# Shaping a nanobody against a hydrolase

A histidine sits among acidic side chains on one helix of our target, a hydrolase. Around it lies the site our nanobody is modelled to cover. All structures and effects here are computed predictions, not measurements.

Target: MDYFMIEENAVNRLVKEWNTYGQIVVAYDFDNTVYDYHKEGHDYSEVIELIHELDEAGAYLMVYTARPNTELYKVRNYLKENMIPFDSINKMPDFLPFTENKKLYYNILLDDRAGLESAVNILRKVLTKI

Starting nanobody: QVQLQESGGGLVQAGGSLRLSCAASGGTGEIRRLAWFRQAPGKAREFAAGIRYKNGQLDYEDSVKGRFTISRDNAKNTMYLQMNSLKPEDTAVYYCAARMLLRKVDDQHPVPIIYWGKGTQVTVSS

In silico complex, binder last:
């Protein structure tokens, strides 16, 4: 079985990275991950609670959104109003080597289009082992 | 359930100072975050300052940074907002807010995740 297709290997890698570097970078999307973009009344509580637990454990929290730069103030205001923690929006941590590439670095992504349940399960397990 | 009580508001001249207090009681072990919000006349309530658990980091809205200082006395379950160099634009009702741990209750008895105090009026005269 392919190594990176095994959930426990993903968990163990993140725990090792966290213990080696003191934290990991968790990217999380805004729309349909912590914000009800389509106004359909969906519940985002489980993801938001995980984000709080990651913050308390010391993870670096990067908001990673496709919203244009002219709307990032709305994202920031919403997160602050709802007390949802973050360290940066669409910007890598200062302690990582910068690149000119468009893809930002993160250790794991919380996004409704990227297997959100799997990422939540992995991070829950990581928090029990660090 | 947690209860929040603000105090310390009042009338002050521009350039003056006030210290707001927020006393938390009931269920306080379930509080995940504490913050101050304010609502100016005719405006939406907005974030002013908060205490983040990560490394004790303090967070401020740009309009108050450098003038306001948030702090917490864990032994008293009390949060403070020291407001210096006050401006007429700081005139607002100031609210203490607490974000709680997510608790599972049955779907027919929802419990708020964010609790709000009743607010304390701050008026800054010219």
């Amino acid at each position: 079985m392919d190594y990176f297709m095994i959930e426990e290997n993903a968990v163990n890698r993140l725990v090792k990275e966290w213990n080696t570097y003191g934290q990991i970078v968790v990217a999380y999307d805004f729309d349909n991950t912590v914000y009800d973009y389509h106004k359909e009344g969906h519940d985002y509580s489980e993801v938001i609670e995980l984000i709080h637990e990651l913050d308390e454990a010391g993870a670096y929290l990067m908001v990673y959104t496709a919203r244009p730069n002219t709307e990032l103030y709305k994202v920031r205001n919403y997160l602050k109003e709802n007390m949802i923690p973050f360290d940066s929006i669409n910007k890598m941590p200062d302690f990582l080597p910068f690149t000119e590439n468009k893809k930002l670095y993160y250790n794991i992504l919380l996004d409704d289009r990227a297997g959100l349940e799997s990422a939540v399960n992995i991070l829950r397990k990581v928090l029990t082992k660090i | 359930q947690v209860q929040l009580q603000e105090s310390g508001g009042g009338l002050v001249q521009a350039g003056g100072s006030l210290r707001l207090s927020c006393a938390a009681s009931g269920g306080t072990g379930e509080i995940r975050r504490l913050a101050w919000f304010r609502q100016a006349p005719g405006k939406a309530r907005e974030f002013a300052a908060g205490i983040r658990y990560k490394n004790g980091q303090l967070d401020y809205e740009d309009s108050v940074k450098g003038r306001f200082t948030i702090s917490r006395d864990n032994a008293k379950n009390t949060m403070y907002l020291q407001m210096n160099s006050l401006k007429p634009e700081d005139t607002a009702v100031y609210y203490c807010a607490a974000r709680m741990l997510l608790r599972k209750v049955d779907d027919q008895h929802p419990v708020p995740i964010i609790y709000w105090g009743k607010g304390t009026q701050v008026t800054v005269s010219s």

Numbering runs sequentially along each chain, not by an antibody scheme. The histidine is the target's His52, flanked by Glu49, Asp55 and Glu56, with Met83 nearby. The nanobody meets this surface with its three binding loops (CDRs) and part of its framework. Each design mutates the best one so far, called the baseline.

## Arg99→Lys and Leu101→Phe

Is there any binding penalty from these CDR3 mutations?

Result: Yes, a large predicted penalty. The baseline stays.

The binder's Arg99 rests against the target's His52 and Met83 and hydrogen-bonds to His52 and the Asn82 backbone, while Leu101 grazes target Glu49. The mutant cannot be placed reliably, so its contacts offer no explanation.

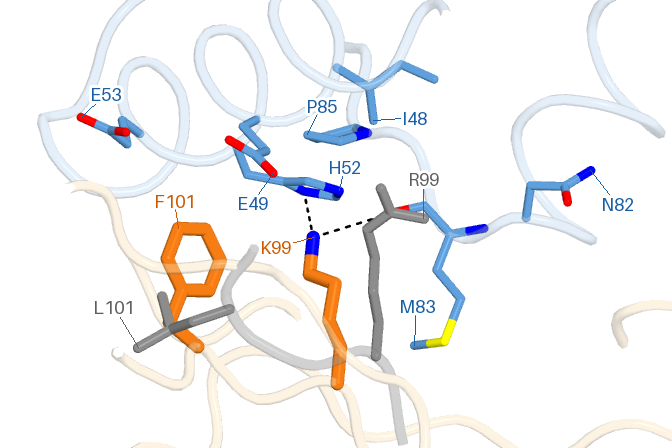
Arg99→Lys and Leu101→Phe, with old side chains gray, new ones orange, and target residues including His52 and Met83 blue. Dashes in these pictures mark polar contacts in a single prediction; only those that persist from model to model count as bonds in the text.

## Arg52→Asn

Is this CDR2 mutation good or bad for binding?

Result: Very bad, the prediction says, and it is dropped.

The binder's Arg52 forms salt bridges with target Asp55 and Asp87. A short, neutral asparagine cannot, which may be why no convincing complex emerges.

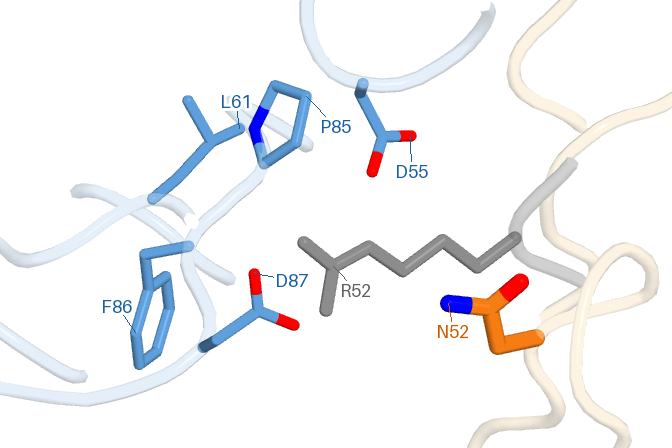
Arg52→Asn beside target Asp55, Phe86 and Asp87.

## Arg99→Lys, Leu101→Phe and His109→Lys

Which way does this trio shift affinity?

Result: Sharply upward in the prediction. This becomes the baseline.

In CDR3, Lys99 keeps the arginine's contacts, and Phe101 spreads its ring across target Ile48, Glu49 and His52. Where His109 had no stable partner, Lys109 forms a salt bridge with target Asp43. Only this lysine separates the design from the first one, so it makes the difference here, perhaps by anchoring the loop.

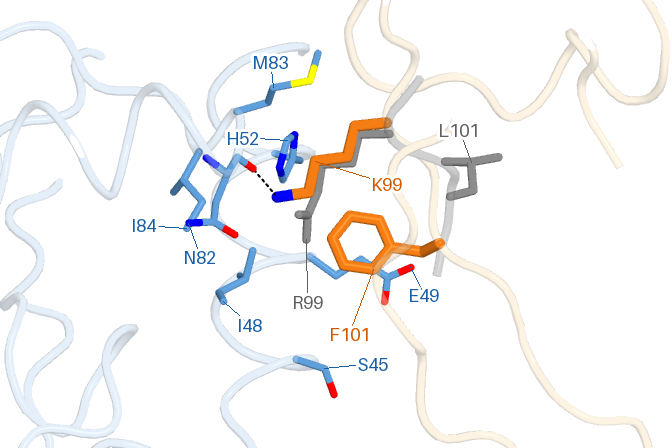
Arg99→Lys and Leu101→Phe with target Ile48, Glu49, His52 and Met83.

## Arg33→Leu, Pro110→Leu and Pro112→Ala

What do these mutations do to the interaction?

Result: They greatly loosen the modelled interaction and are discarded.

Both CDR3 prolines lie against target Ser45, and Pro110 also meets Glu46 and Glu49. Their replacements lose those contacts, while CDR1's Leu33 keeps target Met83 but leaves His52. Proline restricts the backbone, so the loop may be losing its shape, though no mutation is tested alone.

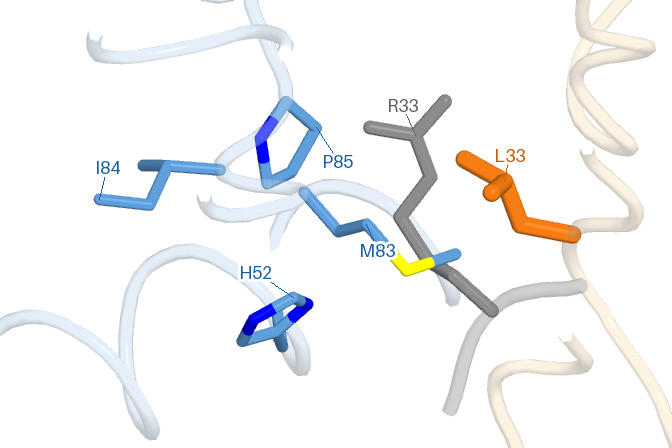
Arg33→Leu near target His52 and Met83.

## Arg103→Lys

Does this CDR3 swap cost any binding?

Result: Yes, a penalty is predicted, so Arg103 stays.

The arginine forms a salt bridge with target Glu49, whereas lysine finds no lasting contact. The charge is the same, suggesting that arginine's reach and broad tip matter.

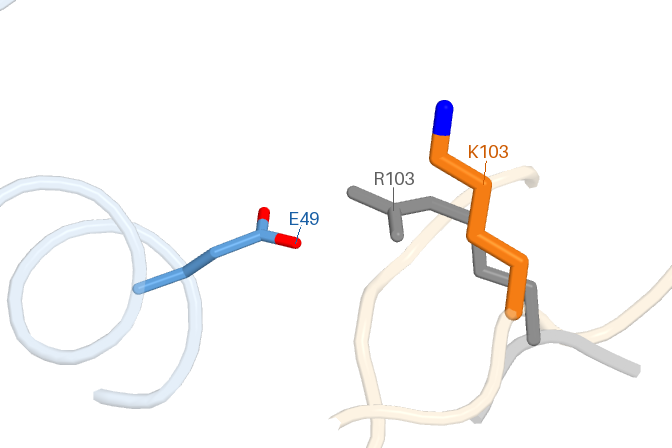
Arg103→Lys beside target Glu49.

## Arg33→Leu and Val111→Ile

Is this pair good or bad for binding?

Result: Good, as computed. Both join the baseline.

Leu33 touches target His52 and Met83 as arginine did, and the binder's Lys99 gains a hydrogen bond to the Met83 backbone. Leucine may suit the greasy methionine better. CDR3 position 111 has no consistent contact before or after but could act indirectly, so neither mutation gets sole credit.

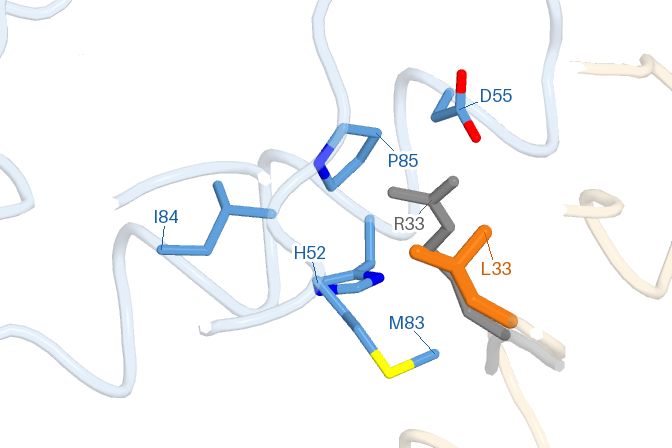
Arg33→Leu with target His52, Met83 and Pro85.

## Arg32→Ile and Ala35→Val

Where does affinity go with these CDR1 mutations?

Result: Far downward in the prediction. Neither is kept.

Isoleucine cannot replace Arg32's salt bridges to target Glu49 and Glu56, and valine adds bulk where Ala35 skims target Met83. Either could hurt, and without a dependable structure the cause stays open.

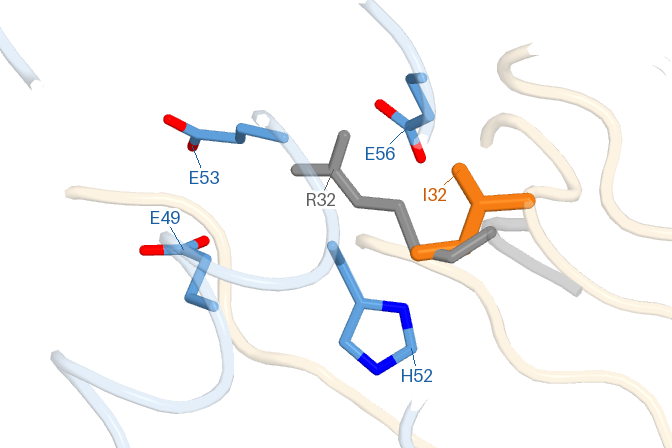
Arg32→Ile, overlaid on the earlier design's pose, near target Glu49, His52 and Glu56.

## Arg32→Gly and Lys99→Arg

How does the interaction respond to this pair?

Result: It is predicted to loosen severely. The baseline stands.

Gly32 gives up both salt bridges, and the binder's Glu30 ends up near target Glu56, where like charges may repel. Arg99 lacks the lysine's hydrogen bonds to target His52 and the Met83 backbone. Both mutations could contribute.

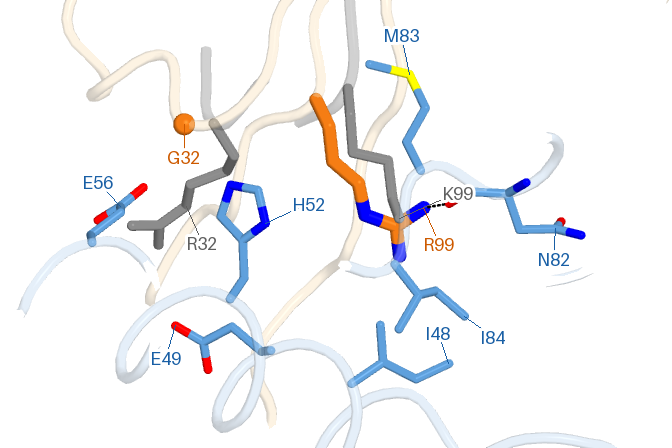
Lys99→Arg and Arg32→Gly among target Glu49, His52, Glu56 and Met83.

## Lys99→Phe and Pro110→Gly

Is there a binding penalty for these CDR3 changes?

Result: Yes, weaker binding is expected, and both are dropped.

Phe99 still lies against target His52 and Met83, but its ring cannot supply lysine's hydrogen bonds. Gly110 only brushes the target helix that proline sat against. Lost polar contacts and a floppier loop are both plausible causes.

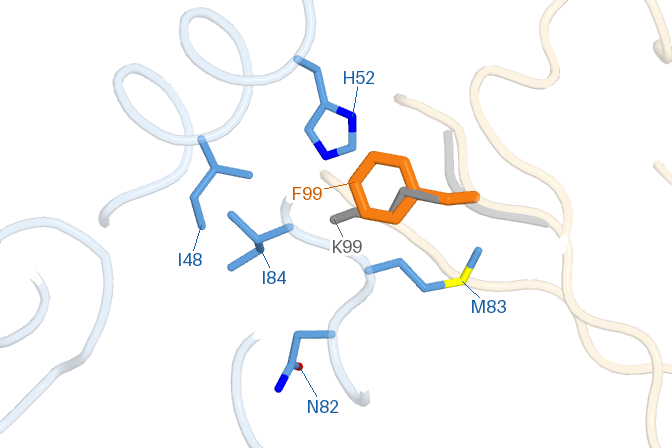
Lys99→Phe beside target His52, Asn82 and Met83.

## Gln57→Lys

Is a lysine at this CDR2 position good or bad for binding?

Result: Good, by the prediction. Lys57 enters the baseline.

Glutamine's hydrogen bond to target Asp87 becomes a salt bridge, and the binder's Asn55 gains a hydrogen bond to target Asp55. Extra positive charge appears to suit this acidic patch.

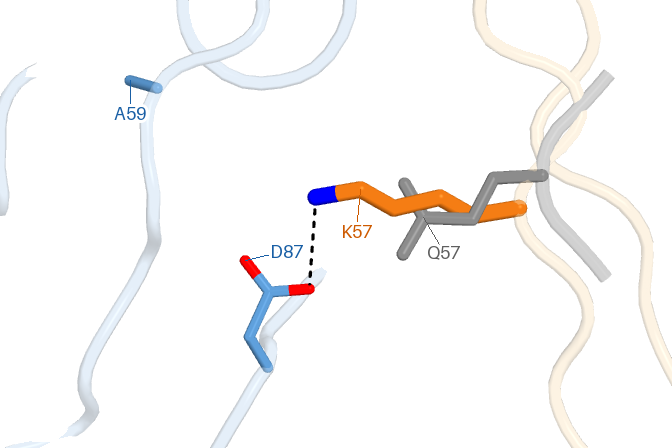
Gln57→Lys near target Ala59 and Asp87.

## Lys109→Arg

In which direction does this swap move affinity?

Result: Neither; predicted affinity is about the same. Lys109 stays.

Arginine loses some packing against target Asp43 but preserves the salt bridge. Charge seems to count for more than shape here.

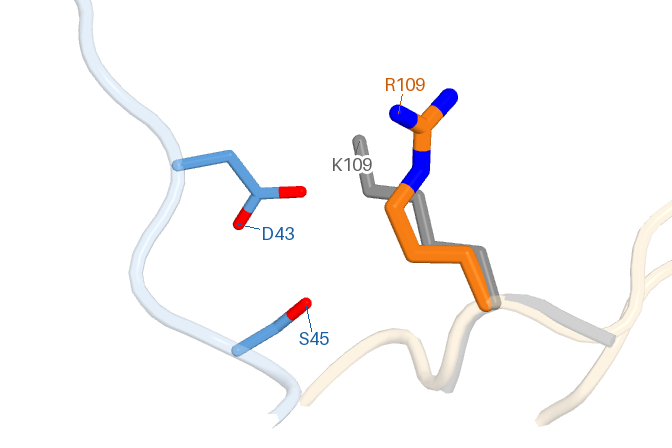
Lys109→Arg with target Asp43 and Ser45.

## Ala98→Leu and Phe101→Arg

What do these CDR3 mutations do to the interaction?

Result: Nothing notable; the modelled interaction holds, as does the baseline.

Position 98 hardly reaches target Met83 either way. Arg101 trades the ring's packing for a salt bridge to target Glu49, which the binder's Arg103 loses. Other salt bridges rearrange too, and the gains and losses may cancel.

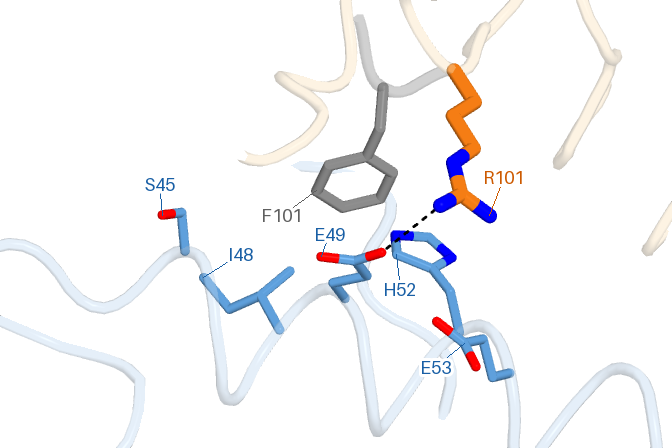
Phe101→Arg beside target Ile48, Glu49 and His52.

## Arg32→His, Arg52→Asn and Tyr53→Arg

Do these three carry a binding penalty?

Result: None is predicted, and no bonus either. The baseline is unchanged.

Both original arginines lose their salt bridges, but His32 hydrogen-bonds to target Glu56 and Asn52 to target Asp55. Arg53, like the tyrosine, has no regular partner, though it restores some positive charge. Arg52→Asn alone was very costly in the starting design, so context evidently matters in ways the contacts only partly explain.

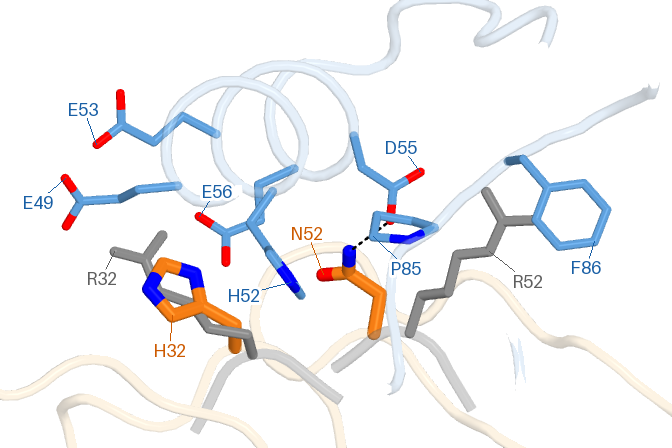
Arg32→His and Arg52→Asn with target Glu49, His52, Asp55 and Glu56.

## Asp59→Met and Phe101→His

Is this combination good or bad for binding?

Result: Bad, as modelled, so it is set aside.

CDR2's Met59 loses the aspartate's salt bridge to target Lys80. His101, smaller and more polar than phenylalanine, keeps only a glancing contact with target Glu49. The binder's Arg52 also shifts from target Asp87 to Glu56, so several changes could share the blame.

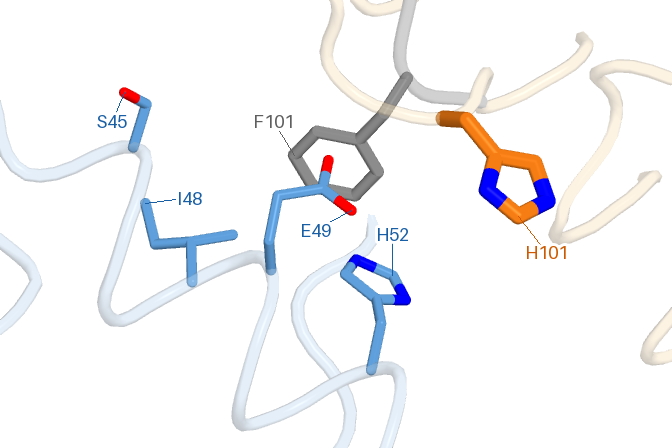
Phe101→His near target Ile48, Glu49 and His52.

## Arg32→Leu

Which way does this single mutation push affinity?

Result: Downward; affinity is expected to drop. Arg32 stays.

Leucine still rests on target His52 and Glu56, but the salt bridges vanish and the binder's Glu30 again sits near Glu56. Packing alone seems a poor substitute for a polar partner to these acids.

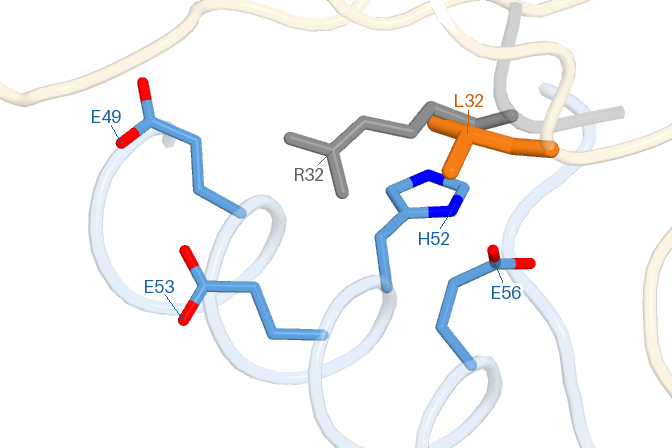
Arg32→Leu beside target Glu49, His52 and Glu56.

## Arg32→Ser, Leu33→Phe and Phe101→Tyr

What happens to the interaction with this trio?

Result: It loosens greatly in the prediction. None is kept.

Ser32 scarcely reaches the target helix, Tyr101 loses target Ile48, and Phe33 keeps target Met83. Salt bridges to target Lys80 and Arg76 also disappear. Losing Arg32 probably contributes, but its share is not isolated.

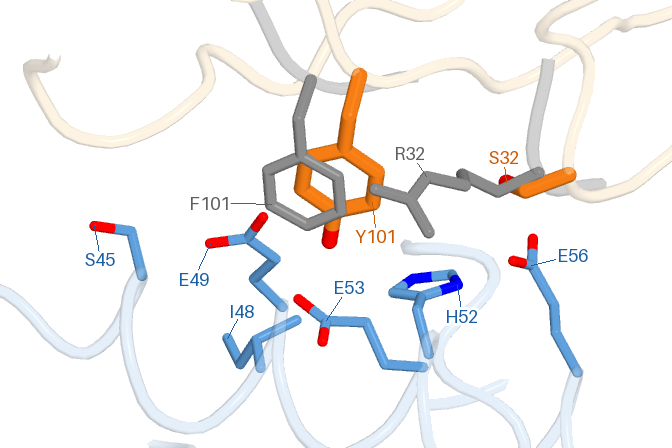
Phe101→Tyr and Arg32→Ser with target Ile48, Glu49, His52 and Glu56.

## The final design

The best design carries Arg33→Leu, Gln57→Lys, Arg99→Lys, Leu101→Phe, His109→Lys and Val111→Ile. It is predicted to bind far better than the start, with a confidently modelled interface.

Final sequence: QVQLQESGGGLVQAGGSLRLSCAASGGTGEIRLLAWFRQAPGKAREFAAGIRYKNGKLDYEDSVKGRFTISRDNAKNTMYLQMNSLKPEDTAVYYCAAKMFLRKVDDQKPIPIIYWGKGTQVTVSS

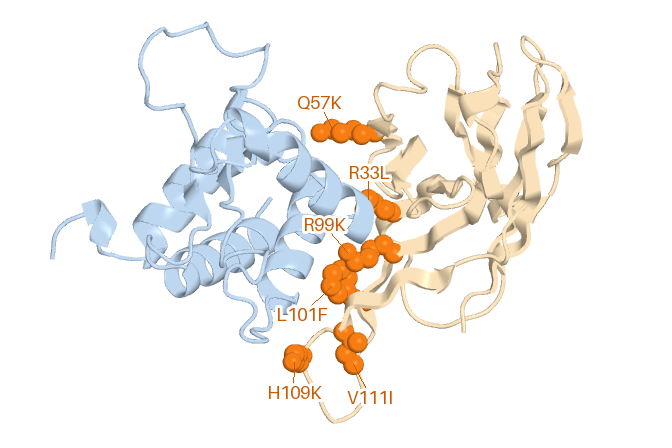
The final complex, with the target pale blue, the binder pale orange and side chains that differ from the start as orange spheres.

## What this target wants

The predictions favor positive charges facing the target's acids: binder Arg32 at Glu49 and Glu56, Arg52 at Asp55 and Asp87, Lys57 at Asp87, Arg103 at Glu49, and either lysine or arginine at position 109 for Asp43. The target's basic Lys80 and Arg76 pair with the binder's acidic Asp59 and Glu61.

Around the target's His52 and Met83, the favored binder combines a hydrophobic Leu33, a hydrogen-bonding Lys99 and an aromatic Phe101, while its Pro110 and Pro112 rest against target Ser45.

The predictions argue against small or purely hydrophobic residues at binder position 32, lysine at 103 and, on the evidence of combined mutations only, replacing those prolines. His32, Asn52 and Arg101 are tolerated in particular combinations, each making a new polar contact, but bring no predicted gain.